The target was a protein annotated as chemotaxis protein CheY, possibly a single domain of it. Its binding site was rich in arginine, with nonpolar patches and exposed loop backbone in between.

Target sequence: MTLIRLAWGPVSGEPRRAVADALLRELAAGAGISRVCTRCGGDHGAPLIDGGRVRGSASYVRDGRGHVIAAVVAVAPRQGISGFGIDAQAGEPEDPTGVDGVPTLRDWVRIEAAAKADGRLLRAGAARATTRGEGWVAALDGGQPIHGRDLEGPPGVVVSAAWCPT

Starting 68-residue minibinder: MVEEIEILEQLSNGYAVEAHLLVKNGDEYYEADIERVNGKLKVFPEEGVELTEEEKEEIKKEFIKRYL

A model of the two together, with the target as the first chain:
């Protein structure tokens, strides 16, 4: 049973953030979305759904020229997790990345989701996501294990979600 | 020369490593995305903006200075 709900939509002519917020609102049954930055208090932060009572995350998909063409969002139950993140990238899971220590797009997306769930993205060192059953597990430098699962997103987009157990 | 950046949106809590920026480069303003992949930052300028590698490095340097 999946505890994660996923949605996506095109970004075309509308601000990317408005698309993401609308999708999150729909997944969270109309709950309020705020974007207060936890560092500075400005209105540009990661989405907070219903005051943090529902875990939410957003990711933008780029085309081959780097332009944002879609938003992918997810929500998860708050119970049992202290952090949550998703990542979405155009391509196929086995596509090579050309990045040392991150051989495939699947690896890239898992690591990015894990970093977003952890929230301490400035830590040095590479994480490696290791498949465990139908999910995966990763550790970032100096952190607790992060759990994840690959999700089925739009055609031609690799999506993975990550969460930090409480 | 990149003089100033402003975060328009970040997608992670705490220290942002995936962010949408407004960049001031001399008298020009443009938007760009910055994303961290495996310890490296990448910069994606908006459609119609071409950046040299030096300009991308200036954006990364200013981002690190102000937000990291």

No binding was measured here, and every structure and outcome was computed. Each candidate was made from the baseline, the best design up to that point, and compared with it. Residues belong to the binder unless marked as the target's.

## Candidate 1: L11A, H20R, L68K

L11 had rested against target A58 and Y60, H20 against target R16, and L68 against target L122. Together the replacements yielded a binder predicted to grip less firmly than the baseline. No reliable pose emerged. Lost leucine packing or repulsion between arginines could have contributed.

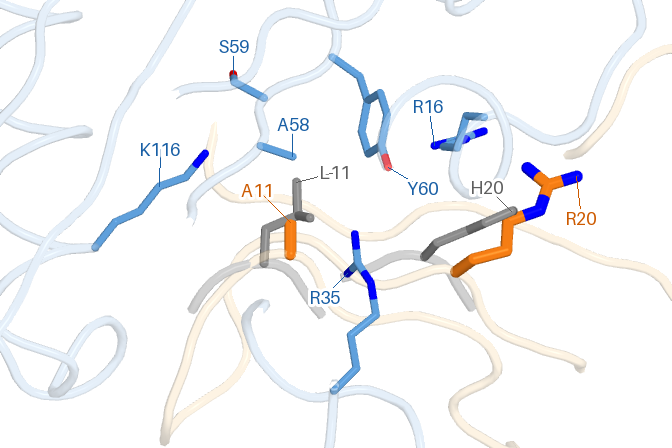
L11A and H20R near target R16, A58 and Y60, with old side chains gray, new ones orange and target residues blue. Throughout, dashed lines are the polar contacts of just the one model drawn; the text follows the consensus of the predictions, so the two can differ.

## Candidate 2: V17S

V17, in the second strand, had packed against target L121. For the V17S variant, the modelled interface bound far worse. Its geometry was uncertain, but a small polar serine probably could not replace valine's hydrophobic contact.

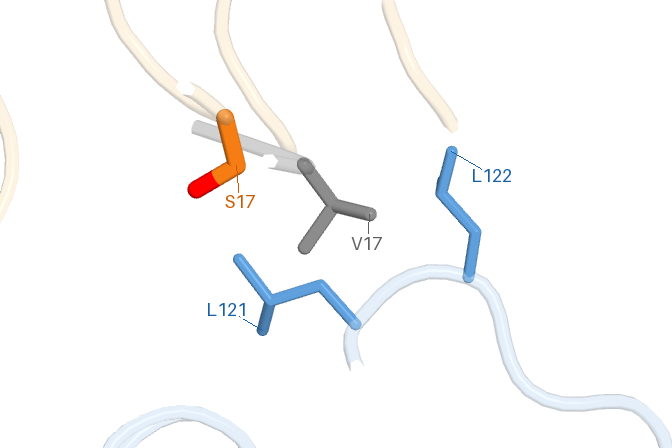
V17S beside target L121 and L122.

## Candidate 3: V17A, D33L, F44I

V17 had touched target L121, D33 had formed salt bridges with target R16 and R62, and F44 had lain against target R62. This variant was expected to bind far less tightly than the baseline. It could not be placed reliably, and lost charge pairing could not be separated from altered packing.

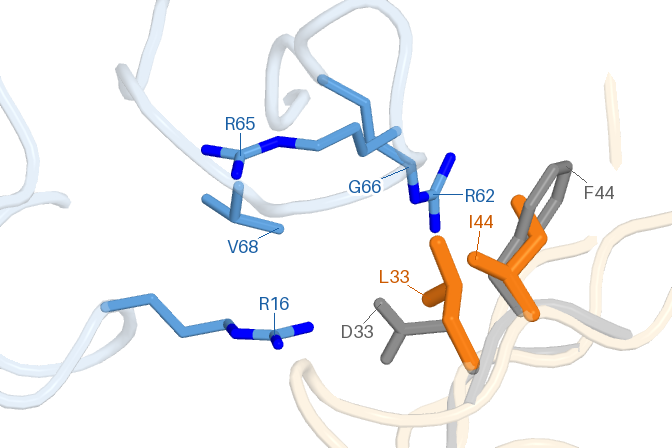
D33L and F44I near target R16 and R62, overlaid on the earlier pose.

## Candidate 4: E9N, E47D, L68F

First-strand E9 had paired with target R35, hydrogen-bonded to target Y60 and touched target R17. Loop residues E47 and L68 had met target H67 and L122, respectively. The replacements gave a much weaker predicted grip, with no dependable pose. Losing E9's charge was one plausible cause.

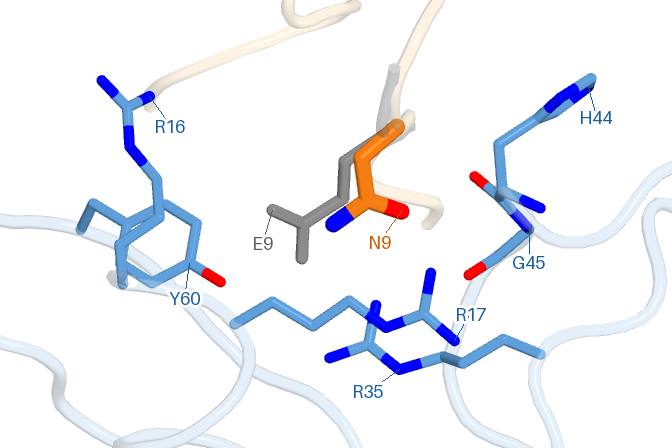
E9N near target R17, R35 and Y60, overlaid on the earlier pose.

## Candidate 5: N25M

N25, in the second strand, had made no lasting target contact. With methionine there, computed binding was far worse and the pose unresolved. The contacts did not explain this.

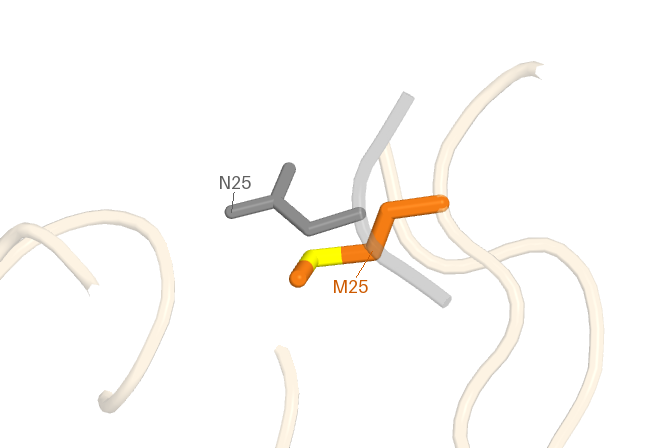
N25M, with no target residue close enough to draw.

## Candidate 6: S12W

Loop residue S12 had sat against target K116. The S12W variant was predicted to bind less tightly than the baseline. No clear pose formed, perhaps because tryptophan was too bulky for that space.

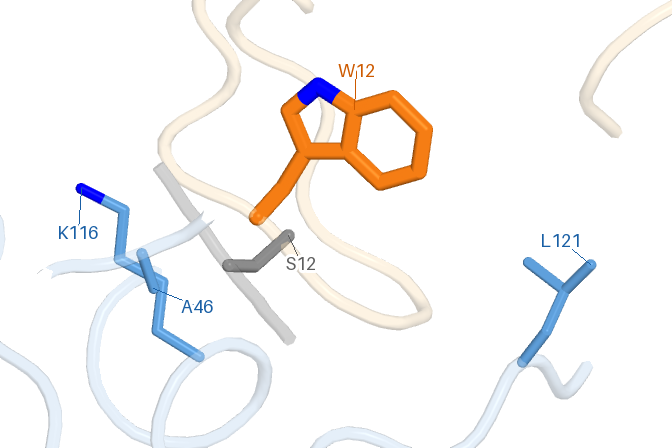
S12W near target A46, K116 and L121.

## Candidate 7: Q10E, E35Q, N38L

Q10 had made backbone hydrogen bonds with target H44 and A46, E35 had paired with target R62, and N38 had touched target V99. The combination loosened the modelled grip and left the placement uncertain. Neutralizing E35 may have cost a salt bridge, though its effect was not isolated.

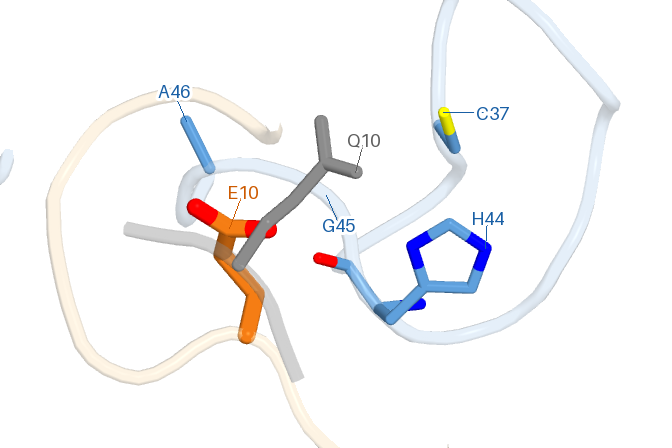
Q10E beside target H44, G45 and A46.

## Candidate 8: H20Y

Second-strand H20 had leaned on target R16. For H20Y, the predicted interface bound worse. Without a trustworthy pose, a poor fit of the larger ring remained a guess.

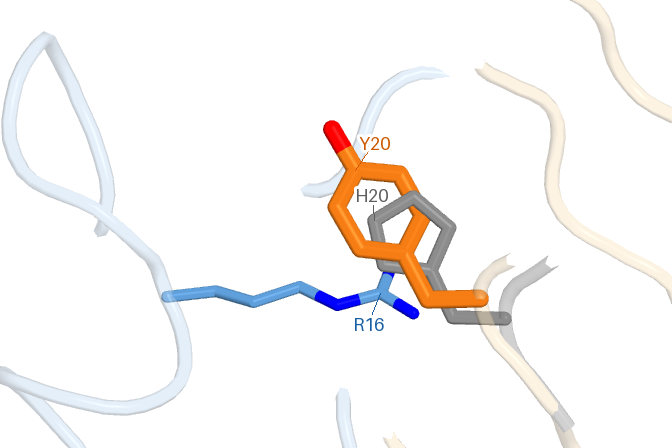
H20Y beside target R16.

## Candidate 9: L8F

First-strand L8 had only grazed target R17, D43 and H44. On its own, L8F was expected to weaken binding. The pose was undetermined, and those faint contacts offered little explanation.

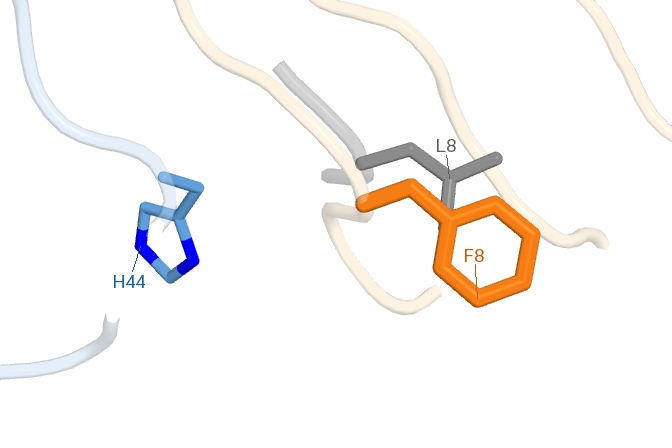
L8F near target H44.

## Candidate 10: Q10E

First-strand Q10 had lain along target H44 and G45, bonded to that loop's backbone. Q10E alone yielded a binder computed to hold less firmly. No settled pose emerged; glutamate may have positioned its charge poorly against the loop.

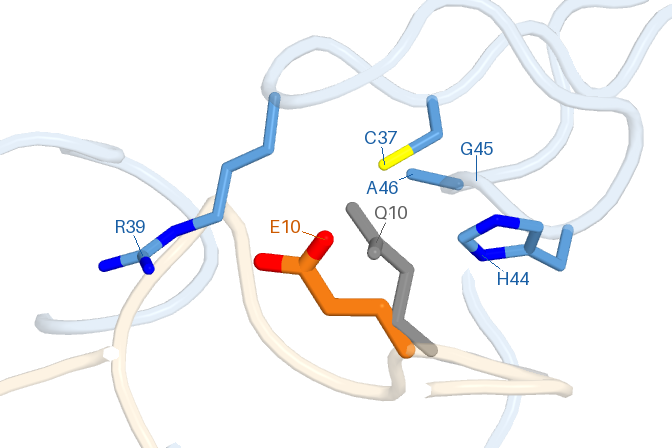
Q10E near target R39, H44 and A46.

## Candidate 11: H20E, Y30F, N38F

H20 had contacted target R16, third-strand Y30 had lacked a steady partner, and loop residue N38 had touched target V99. The modelled interface bound better, and all three replacements entered the baseline.

F38 nestled against target T97, L105 and W108, while E20 only brushed target R16 and F30 still lacked a partner. Elsewhere, N13 met target T38, and R36 lost its hydrogen bond to the backbone of target L121. Burying an aromatic ring in a largely nonpolar patch was a plausible benefit, but no replacement was tested separately.

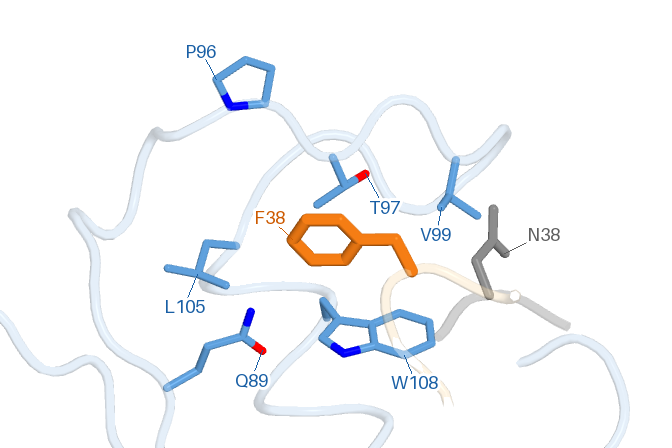
N38F near target T97, L105 and W108, with the old binder overlaid on the new pose.

## Candidate 12: L8S, E9N, E47L

L8 had skimmed the target, E9 had engaged target R17, R35 and Y60, and E47 had touched target H67. This variant was predicted to bind far less tightly and had no reliable pose. As in candidate 4, removing E9's charge was suspect, but other replacements again accompanied it.

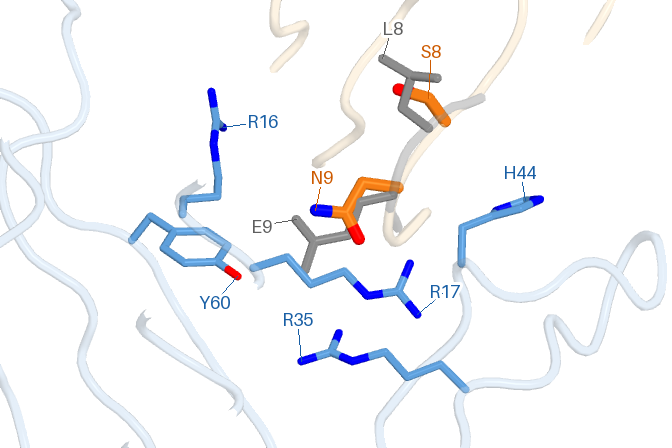
E9N and L8S near target R17, R35, H44 and Y60.

## Candidate 13: Q10D

In this baseline, Q10 had packed against target H44 and bonded to its backbone. Q10D yielded a binder predicted to grip far more firmly, and it became the baseline.

D10 formed a salt bridge with target R39 and backbone hydrogen bonds with target H44 and A46. L11 gained contact with target A46, and N13 bonded to the backbone of target A115 and K116. S12 lost contact with target K116, and N13 with target T38. Since glutamate had fared worse, aspartate's shorter reach probably mattered alongside its charge, although the two were tried on different baselines.

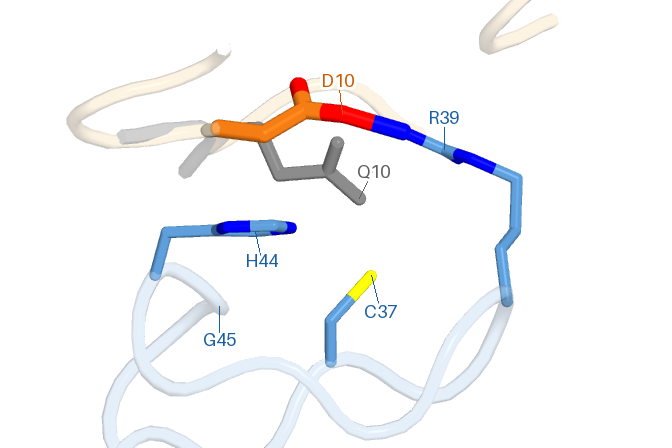
Q10D beside target R39 and H44.

## Candidate 14: Y67E

Y67, in the helix, had hydrogen-bonded through its backbone to target R39. For Y67E, computed binding was about the same, and the baseline kept tyrosine. E67 made a salt bridge with target R39 instead, apparently an even trade.

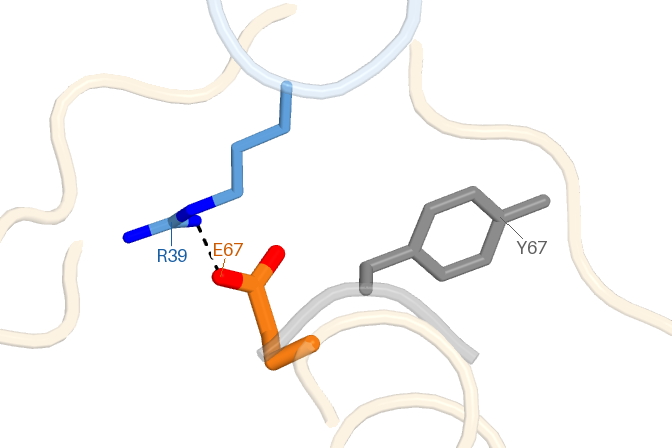
Y67E beside target R39.

## Candidate 15: D33E

Third-strand D33 had bridged target R16 and R62. Taken alone, D33E was expected to make binding less tight. Both salt bridges persisted, and E9 gained one with target R16, so the contacts did not explain the decline. The longer side chain may have been strained.

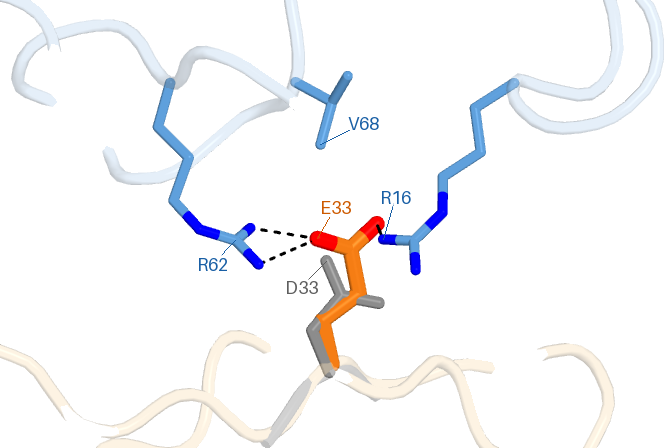
D33E near target R16 and R62.

## Candidate 16: L11D, F44Y, E47V

Loop residue L11 had packed among target A46, A58 and Y60, F44 against target R62 and G66, and E47 against target H67. The replacements gave a far weaker predicted grip.

Y44 and V47 kept those partners, whereas D11 traded its packing for a salt bridge with target K116. I7 lost its hydrogen bond to target H44, and N13 lost its bond to target A115 and its packing against target K116. The new charge pair probably could not repay the lost hydrophobic contact, though L11D was not isolated.

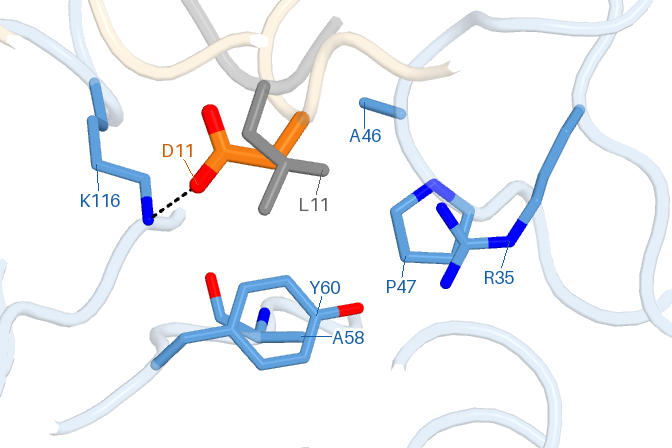
L11D near target A46, A58, Y60 and K116.

## Candidate 17: I7M, D33A, F38A

I7 had held target H44, D33 had paired with target R16 and R62, and F38 had covered target T97, L105 and W108. The modelled interface bound far worse, with no credible pose. The alanines removed both a charge and an aromatic ring, either of which could have mattered.

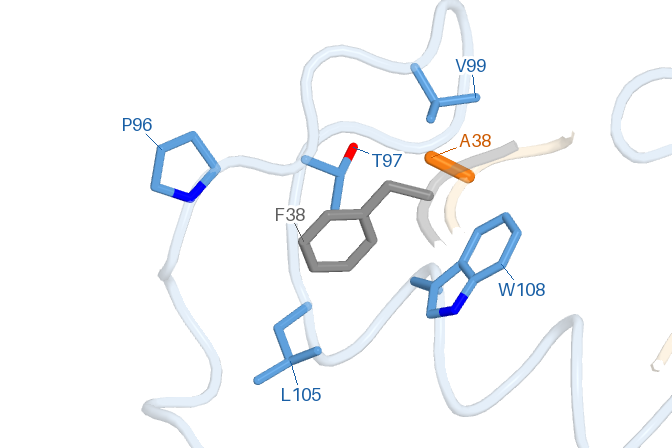
F38A near target T97, L105 and W108, overlaid on the earlier pose.

## Candidate 18: G14F, Y15N, Y67I

G14 had lightly touched the target around target G119. Its loop neighbour Y15 had spread across target W108 and L121 through A124, sharing a backbone hydrogen bond with target L121. Y67 had bonded to target R39. This variant was predicted to bind far less tightly.

F14 met target G119, and I67 kept its backbone bond while packing against target R39, but N15 merely grazed target L122. Losing tyrosine's broad contact was a likely contributor, and replacing glycine may also have constrained the loop.

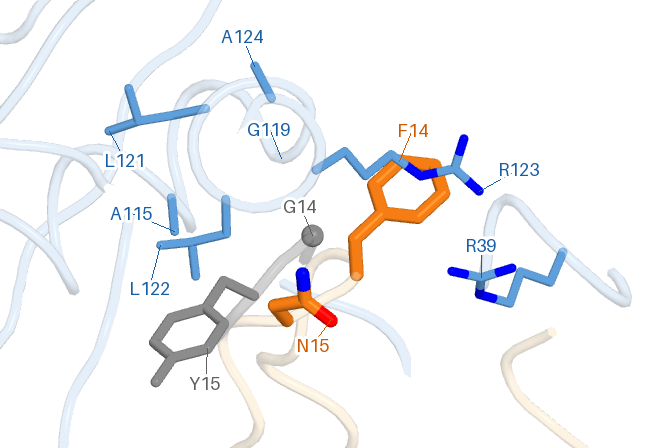
Y15N and G14F near target G119, L121 and L122.

## Candidate 19: A16R

Loop residue A16 had made glancing contact with target E112, A115 and K116. A16R yielded a binder computed to grip far less firmly. The binder's new arginine lay close to the target's own R16. L11, N13 and Y15 lost their packing against target A58, K116 and W108, respectively, suggesting that repulsion and bulk had displaced the loop.

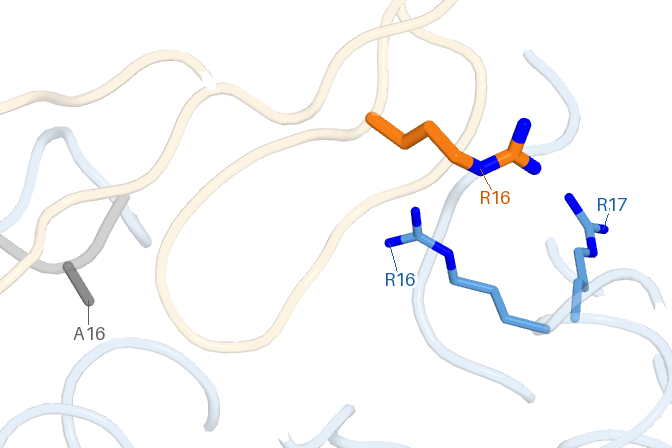
Binder A16R near target R16 and R17, with the old binder overlaid on the new pose.

## The resulting design

Candidate 13 was the best overall. It carried Q10D, H20E, Y30F and N38F, had a confidently modelled interface, and was predicted to bind far better than the start.

Final sequence: MVEEIEILEDLSNGYAVEAELLVKNGDEYFEADIERVFGKLKVFPEEGVELTEEEKEEIKKEFIKRYL

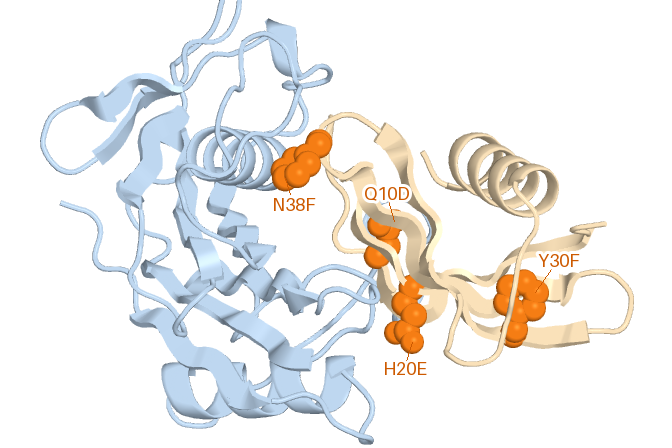
The whole final complex, with the target pale blue, the binder pale orange and side chains that differ from the start as orange spheres.

The predictions favored acidic side chains facing the target's arginines: E9 at target R35, D10 at target R39, and E20, D33 and E35 around target R16 and R62. Length seemed to matter, with aspartate preferred over glutamate at binder positions 10 and 33. Backbone hydrogen bonds from I7 and D10 tied the first strand to the target's H44 loop.

They also favored aliphatic side chains at L11 and V17, and designs with aromatic rings at Y15 and F38, both against target W108. Apart from V17, that evidence came from combined replacements. The changes to avoid were shrinking these residues or making them more polar, neutralizing E9 or D33, and placing tryptophan at position 12 or arginine at position 16. A new salt bridge did not by itself ensure better predicted binding.